Mutating a nanobody against a nicotinamide-nucleotide amidohydrolase family protein

The target is a nicotinamide-nucleotide amidohydrolase family protein from Actinomycetes.

Target sequence: MTTDPAAGAAPVTSPAAGLVSSLRERRLTIATAESLTAGLISAAIADVPGASAVLRGGLSAYATEVKRECLSISAELIERHGVISPECAEAMAYQSRVVFGADLAISATGVAGPDQQEGQPVGTVFIAVATAADLQTSRLDLSGSRRAIRLGTVEAALSLAHSVVAAMGKAAGGHSSVPSGDG

Starting nanobody, numbered sequentially along the chain: EVQLVESGGGLVQPGGSLRLSCAASGFTKFYVYPIGWVRRAPGKGEELVARIVELVGETSYADSVKGRFTISADISKNTAYLQMNSLRVEDTAVYYCARSDELFGDGVDYFDYWGQGTLVTVSS

Predicted starting complex, target first:
């Protein structure tokens, strides 16, 4: 079975479509910080009609120094844990939320191959989603080609973000990251 | 059960130094959430003195202590520190360690867990 490449658009039932719909319903925004996926998560969100209401932006933080310089991830974190780590994914999501002024941010860092990196085997990926209140992190152990690993990461990251948004809906209060001066 | 336990308070002369410690136990992802030092002087309200989010190396300080106090954390020991230099009589207070359950919480109202406090007395 083959898809028609001339049709071009993501299916209506794609993980990105569900995420965008949920974000719109709740009037929430999202940003990305992407290493191995290099913009594919942001692009998948942008492919959905209506994404302009929810997608604040994203950064392809591919080089290590870009993580430090554009996302203010400390050199100490990178030296201690490496860039293929849950800590790096967490810091990327945390800082992307701040930099883009979004309600949520998704991050991804990992080894797409063909060689291992930082002693981590090909297919080791960490994704994270940050909100004002919480930070969720997942490790993936993906298989296949470089492209299959990057695309599998996109799918997993969008699914994690969608589950986080669903959990927020029960307690959506619009809590701001701006300091309270009322006390 | 989660706990924050302060130590390192005591009596010191003006111009002296003290280092406060806050040992945290029972917290997951200690390094992700804000840890702060709040002080309460006799007859005064609570003042957020210093705040750290170790994950990203983010720190902030009250104007009254900038340049004299330094907050830090050691993830491997689940411990935060407040180095207090050039102490003044006005720094006399009970110092509390506090921790937020919100990633971006800022200010005393956002702290969910509090230690018992440690007394710092600065006098001649």
């Amino acid at each position: 079975m083959t898809t028609d490449p001339a049709a071009g658009a993501a299916p209506v039932t794609s993980p990105a479509a569900g995420l965008v719909s949920s974000l719109r319903e709740r009037r929430l925004t999202i940003a990305t910080a992407e290493s191995l996926t290099a913009g594919l998560i942001s692009a998948a969100i942008a492919d959905v009609p209506g994404a302009s209401a929810v997608l604040r932006g994203g950064l392809s933080a591919y080089a290590t120094e870009v993580k430090r310089e554009c996302l203010s991830i400390s050199a100490e974190l990178i030296e201690r844990h490496g860039v293929i780590s849950p800590e790096c994914a967490e810091a990327m999501a945390y800082q992307s939320r701040v930099v883009f002024g979004a309600d949520l941010a998704i991050s991804a860092t990992g080894v797409a191959g063909p060689d291992q990196q930082e002693g981590q085997p090909v297919g080791t990926v960490f994704i994270a989603v940050a909100t004002a209140a919480d930070l969720q992190t997942s490790r993936l152990d993906l298989s296949g080609s470089r492209r299959a690993i990057r695309l599998g990461t996109v799918e997993a990251a969008l699914s994690l973000a969608h589950s986080v948004v669903a959990a927020m809906g029960k307690a959506a209060g619009g809590h701001s990251s701006v300091p309270s001066g009322d006390g | 059960e989660v706990q924050l336990v302060e130590s390192g308070g005591g009596l010191v002369q003006p111009g002296g130094s003290l280092r406060l410690s806050c040992a945290a136990s029972g917290f997951t992802k200690f390094y992700v959430y804000p840890i702060g030092w709040v002080r309460r002087a006799p007859g005064k309200g609570e003042e957020l003195v210093a705040r750290i989010v170790e994950l990203v190396g983010e720190t902030s300080y009250a104007d009254s202590v900038k340049g004299r106090f330094t907050i830090s954390a050691d993830i491997s020991k689940n411990t935060a520190y407040l180095q207090m230099n050039s102490l003044r009589v006005e720094d006399t207070a009970v110092y509390y360690c506090a921790r937020s359950d919100e990633l971006f919480g800022d200010g005393v109202d956002y702290f969910d867990y509090w230690g018992q406090g440690t007394l710092v007395t600065v006098s001649s």

All structures and mutational effects here come from comparing computer predictions, and none is measured.

1. What does V56M+L103W do, when the nanobody's V56 in CDR2 rests on target helix residues A91, Y94 and Q95, and its L103 in CDR3 contacts target Y94 and residues A132 to L135? Computed binding drops sharply, so the starting design remains the parent, the best design so far. The mutant cannot be placed reliably, perhaps because one or both sites lack room for a larger side chain.

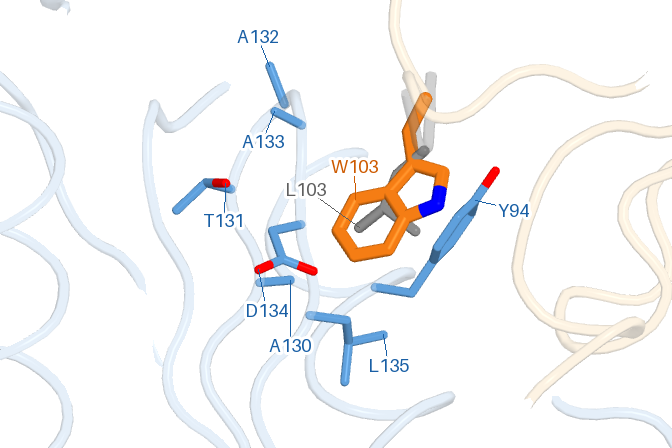
L103W overlaid on the parent's pose near target Y94 and L135, with the old side chain gray, the new one orange and target residues blue. Throughout, dashed lines are the polar contacts of just the one model drawn; the description keeps to bonds found in a majority of the models.

2. How about Y33W+D101F+F104R, where Y33 in CDR1 hydrogen-bonds to target D134 and, in CDR3, D101 grazes target A133 while F104 lies against target Y94, R97, V98 and A132? The combination is predicted to be strongly deleterious and is dropped. No dependable pose emerges. Arginine might repel target R97, but any of the three mutations could be responsible.

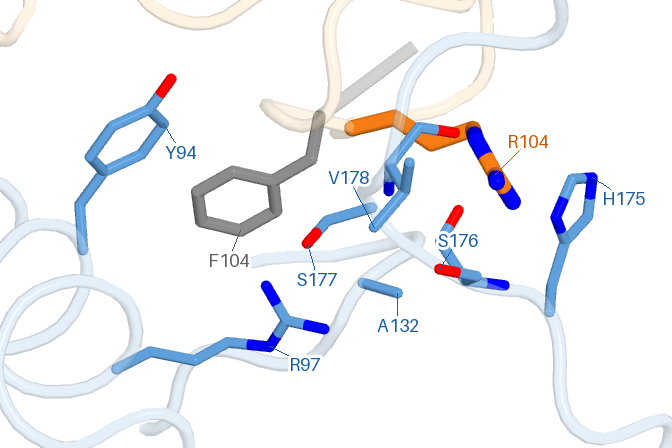
F104R overlaid on the parent's pose near target Y94, R97 and A132.

3. What if F104D alone replaces that same ring beside target R97 with an acid? Computed binding goes up, and this mutant becomes the parent. D104 forms a salt bridge with target R97 and meets target A132 through packing and a backbone hydrogen bond. Pairing with the arginine's charge apparently outweighs the lost aromatic packing.

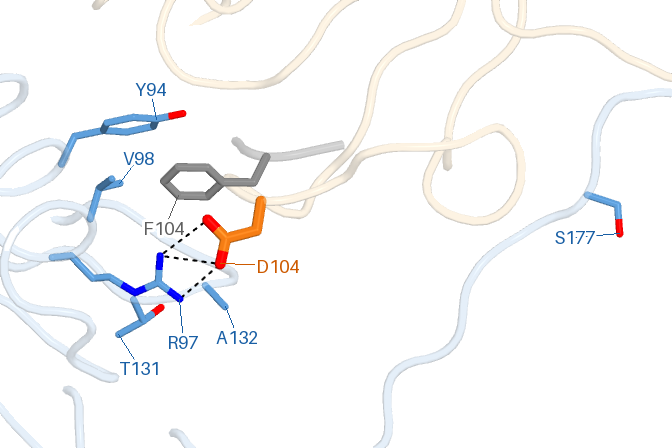
F104D with target Y94, R97, V98 and A132.

4. What follows from Y33K+E102I, given that Y33 hydrogen-bonds to target D134 and E102 in CDR3 leans on target A133 and H175? The pair is predicted to be beneficial and is carried forward. K33 makes a salt bridge with target D134, while I102 keeps the glutamate's partners. Nanobody L103 gains a backbone hydrogen bond to target A133, though nanobody K29 loses one to the backbone of target L135. Charge pairing, a nonpolar neighbor for the alanine, or both may explain the gain.

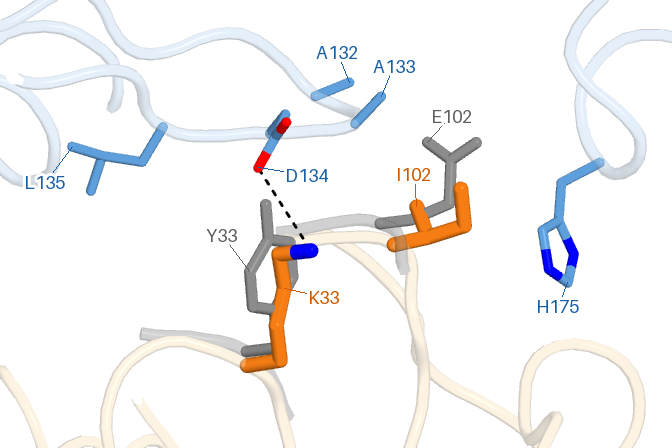
Y33K+E102I with target A133, D134 and H175.

5. Does E58D matter, when E58 in CDR2 hydrogen-bonds to target Y94? It is predicted to be neutral, and the parent stays. The shorter acid has no lasting contact, and nanobody L103 stops packing against target A133, which suggests that neither interaction is essential.

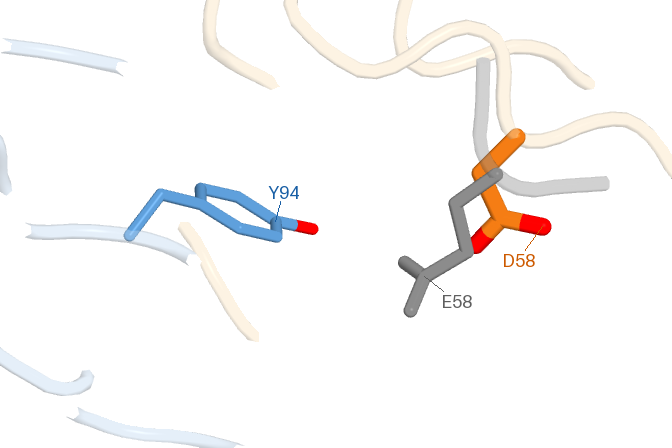
E58D with target Y94.

6. And Y110F, at a CDR3 position with no persistent target contact? Computed binding is about the same, so Y110 is retained. Phenylalanine finds no partner either, and the hydroxyl seems to matter little.

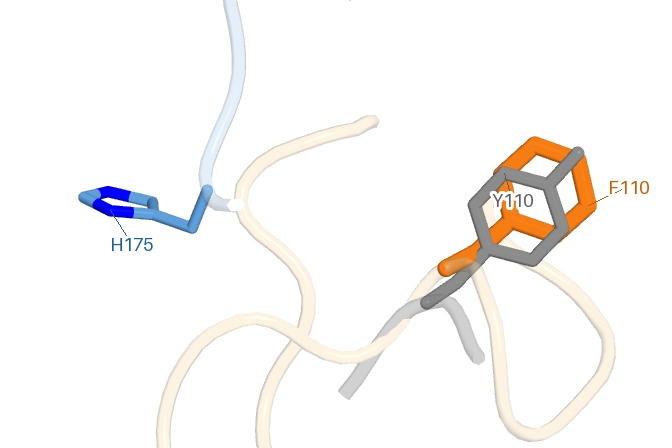
Y110F with target H175.

7. What happens with K33Y+I102V, which replaces the lysine paired with target D134 and trims the isoleucine against target A133 and H175? Computed binding goes down, and the parent stands. Y33 hydrogen-bonds to target D134, and V102 keeps the isoleucine's partners. The pose shifts, reversing the hydrogen-bond changes at nanobody K29 and L103 seen in mutant 4. Losing the salt bridge is a plausible cause, though valine may contribute.

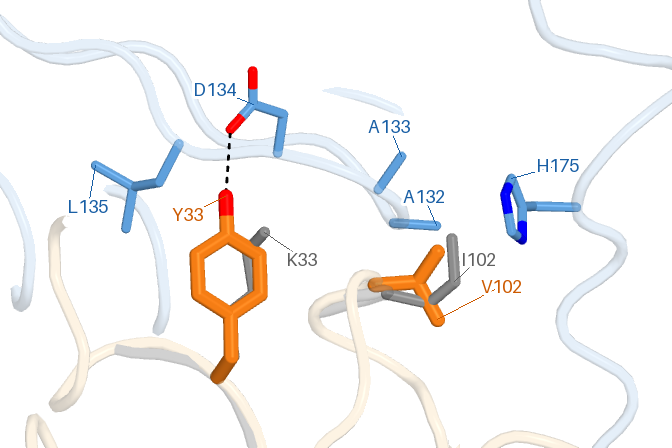
K33Y+I102V with target A133, D134 and H175.

8. What comes of E54P+G107S+D112H, when E54 in CDR2 and G107 and D112 in CDR3 all lack stable target contacts? This mutant is predicted to be beneficial and becomes the parent. H112 just brushes target D182, P54 and S107 have no steady partners, and nanobody L55 and L103 lose packing against target Y94 and A133, respectively. These contacts do not explain the gain, although removing two acids might ease repulsion from acidic target residues.

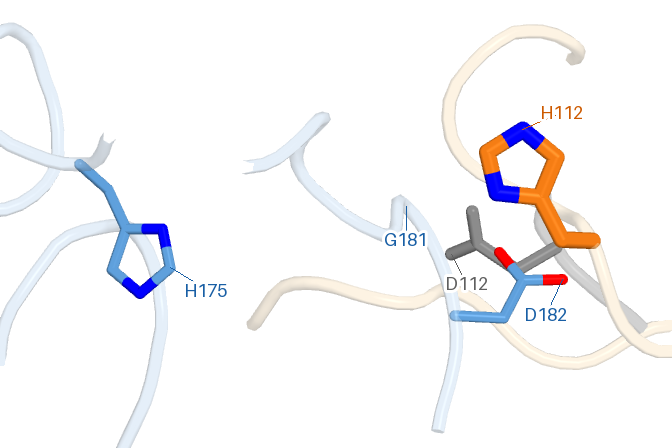
D112H with target H175, G181 and D182.

9. How does V56Y fare, putting a ring where valine meets target A91, Y94 and Q95? Computed binding falls steeply, so valine stays. Tyrosine touches the same residues and even hydrogen-bonds to the backbone of target A91. The contacts alone do not account for the loss, but the ring may be too bulky to sit comfortably against the helix.

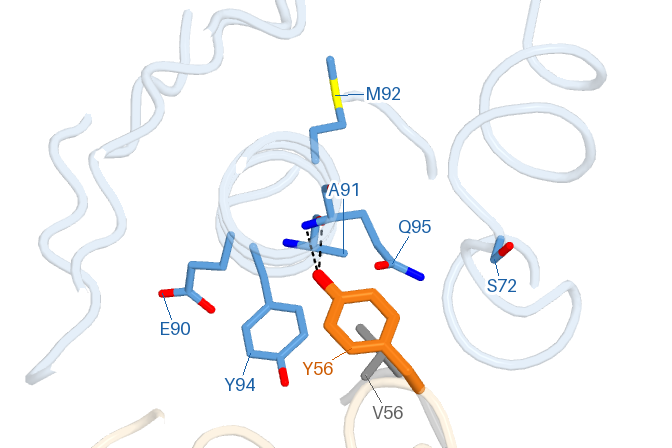
V56Y with target A91, Y94 and Q95.

10. What of I102M+D104L, where I102 touches target A133 and D104 pairs with target R97? The predicted effect is deleterious, and neither mutation is kept. M102 still meets target A133 and L104 preserves the contacts with target A132, but the salt bridge is gone. That fits the value of an acid inferred from mutant 3, though methionine's share is unknown.

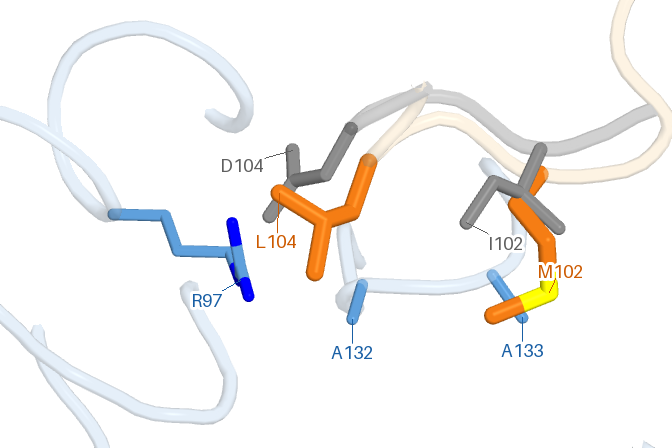
I102M+D104L with target R97, A132 and A133.

11. Where does V32N+K33Y lead, with these CDR1 residues resting on target L135 and pairing with target D134, respectively? It leads to a large drop in computed binding, leaving the parent in place. The nanobody shifts, N32 only skims target E90 and L135, and Y33 offers a hydrogen bond instead of a salt bridge. Weakening a hydrophobic contact probably compounds the loss of the charge pair.

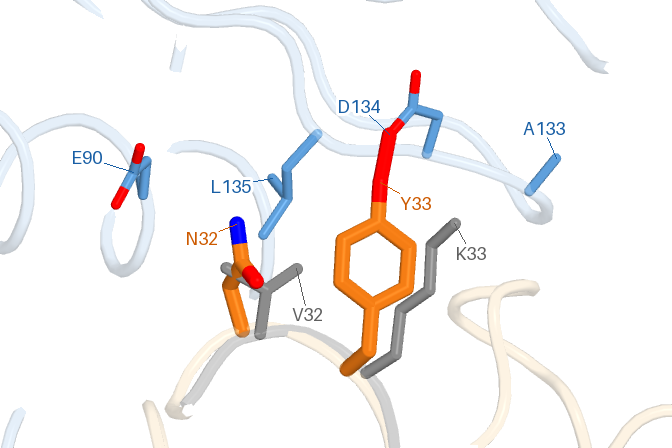
V32N+K33Y with target E90, D134 and L135.

12. What should we expect from V32F+V56Y+D104T, which alters the valines on target L135 and the Y94 helix, along with the acid facing target R97? The mutant is predicted to be highly deleterious and is set aside. Its pose is too uncertain to interpret. V56Y was damaging alone and may be enough here, so we learn little about the other two.

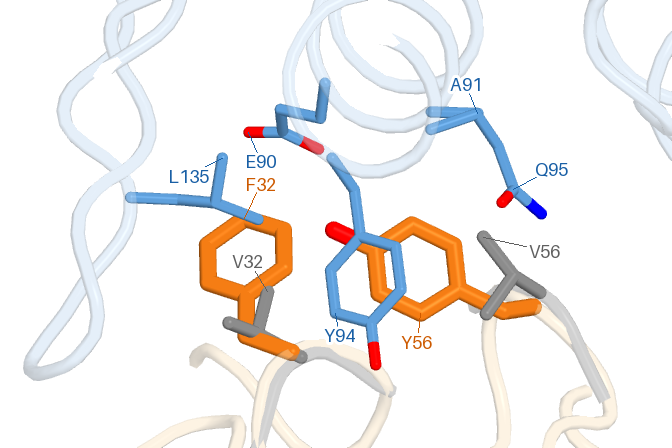
V32F+V56Y overlaid on the parent's pose near target A91, Y94 and L135.

13. How about V56P+L103Y+D104F, changing the valine on the target helix, the leucine between target Y94 and L135, and the partner of target R97? Computed binding goes far down, and the parent is kept. No trustworthy pose is found. Reversing F104D probably costs something, while proline might distort CDR2 and tyrosine might crowd the leucine's site.

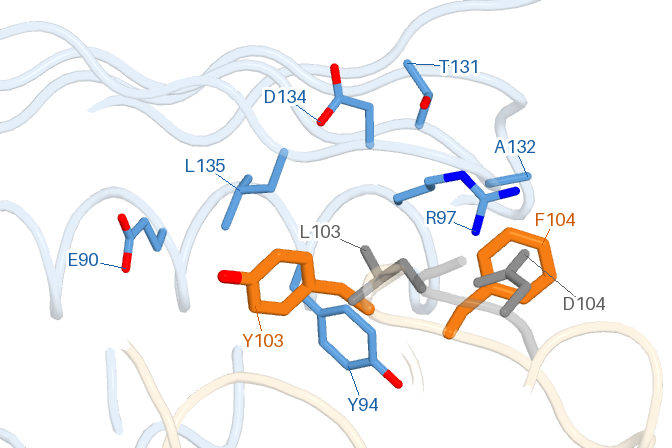
L103Y+D104F with target Y94, R97 and L135.

14. Does Y113D make a difference, at a CDR3 position without a regular target partner? The prediction is neutral, and tyrosine stays. Aspartate makes no sustained contact either, which may be why so large a chemical change is tolerated.

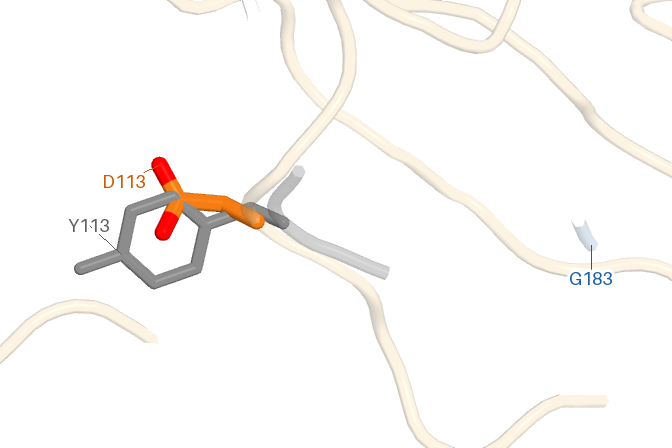
Y113D with target G183.

15. What does L55M do, where the CDR2 leucine sits against target E90 and A91? It is predicted to be deleterious and is discarded. In a shifted pose, M55 contacts target A91 and Y94 and makes a backbone hydrogen bond with target S74. Nanobody I75 and S76 gain backbone hydrogen bonds to target E76, but nanobody D74 also approaches that acid. Repulsion and altered packing may outweigh the new bonds.

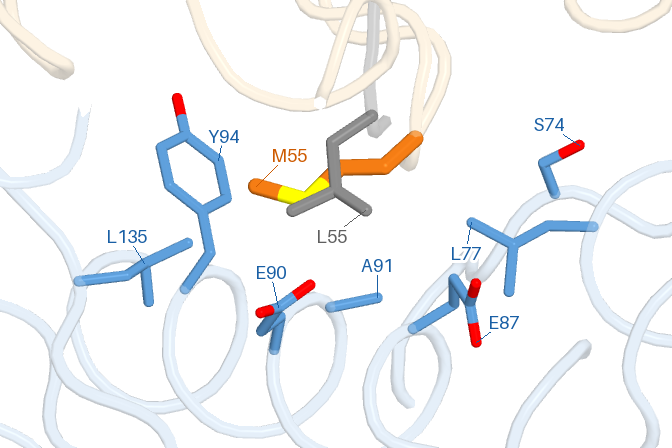
L55M with target S74, E90, A91 and Y94.

16. And D101E+Y113F in CDR3, where D101 grazes target A133 and Y113 has no steady partner? Computed binding is essentially unchanged, and the parent remains. E101 touches target A133 just as lightly and F113 stays unengaged, as might be expected of conservative mutations at the rim.

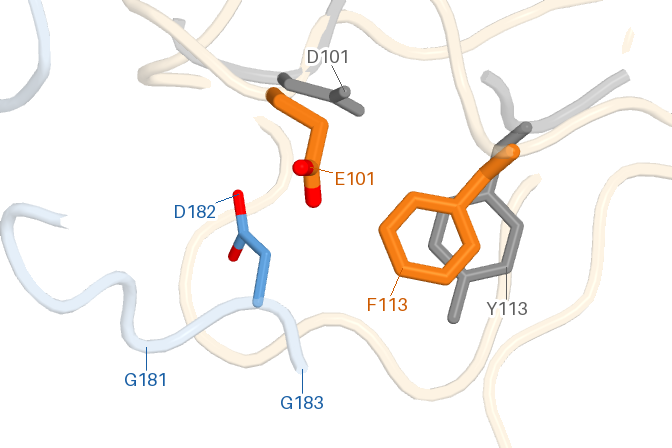
D101E+Y113F with target G181, D182 and G183.

17. What results from V56L+I102L, which swaps aliphatic side chains on the target's Y94 helix and at target A133? Computed binding goes down, and the pair is not adopted. Both leucines keep the old partners, and L102 adds target A132, but the pose moves. Despite new contacts elsewhere, nanobody K33 loses its salt bridge to target D134, Y31 its packing against target E87, and E58 its hydrogen bond to target Y94. Small changes in shape seem able to disturb distant contacts.

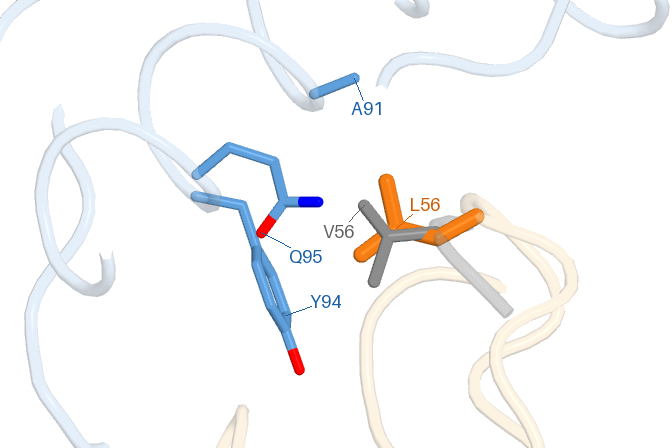
V56L with target A91, Y94 and Q95.

The best design overall is mutant 8, which carries Y33K+E54P+E102I+F104D+G107S+D112H. Its computed binding is far above that of the starting design, and its interface is predicted with confidence.

Final sequence: EVQLVESGGGLVQPGGSLRLSCAASGFTKFYVKPIGWVRRAPGKGEELVARIVPLVGETSYADSVKGRFTISADISKNTAYLQMNSLRVEDTAVYYCARSDILDGDSVDYFHYWGQGTLVTVSS

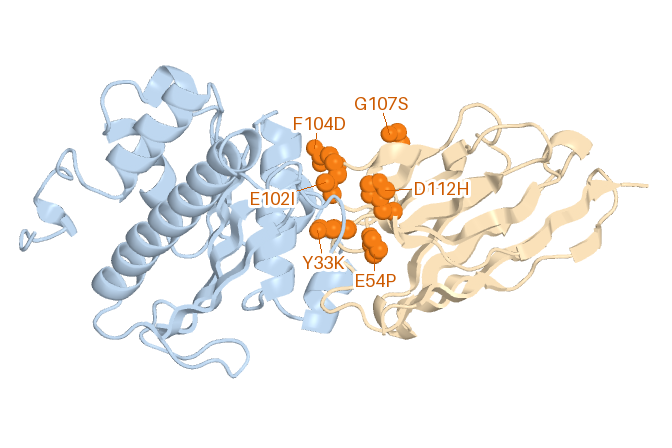
The whole final complex, with the target pale blue, the nanobody pale orange and side chains that differ from the start as orange spheres.

So what does this target want from a binder? The predictions favor a closely fitted hydrophobic center flanked by complementary charges. Nanobody V53, L55 and V56 cover the target helix around A91 and Y94, V32 meets target L135, and L103 spans target Y94 and L135 while its backbone bonds to target A132 and A133.

Around that center, the predictions favor an acid at nanobody position 104 facing target R97, the only gain traced to a single mutation. They also favor K33 facing target D134 together with I102 against target A133. Nanobody K29 and Y31 engage target E90, but their importance is untested. The nanobody's P54, S107 and H112 help as a group for unclear reasons, while the conservative E58D and D101E and the mutations tried at positions 110 and 113 change little.

The predictions argue against tyrosine at nanobody position 56, methionine at 55 and giving up the charges at 33 or 104. Less certainly, since these mutations come only in combinations, they also disfavor replacing V32 or putting an aromatic ring at 103.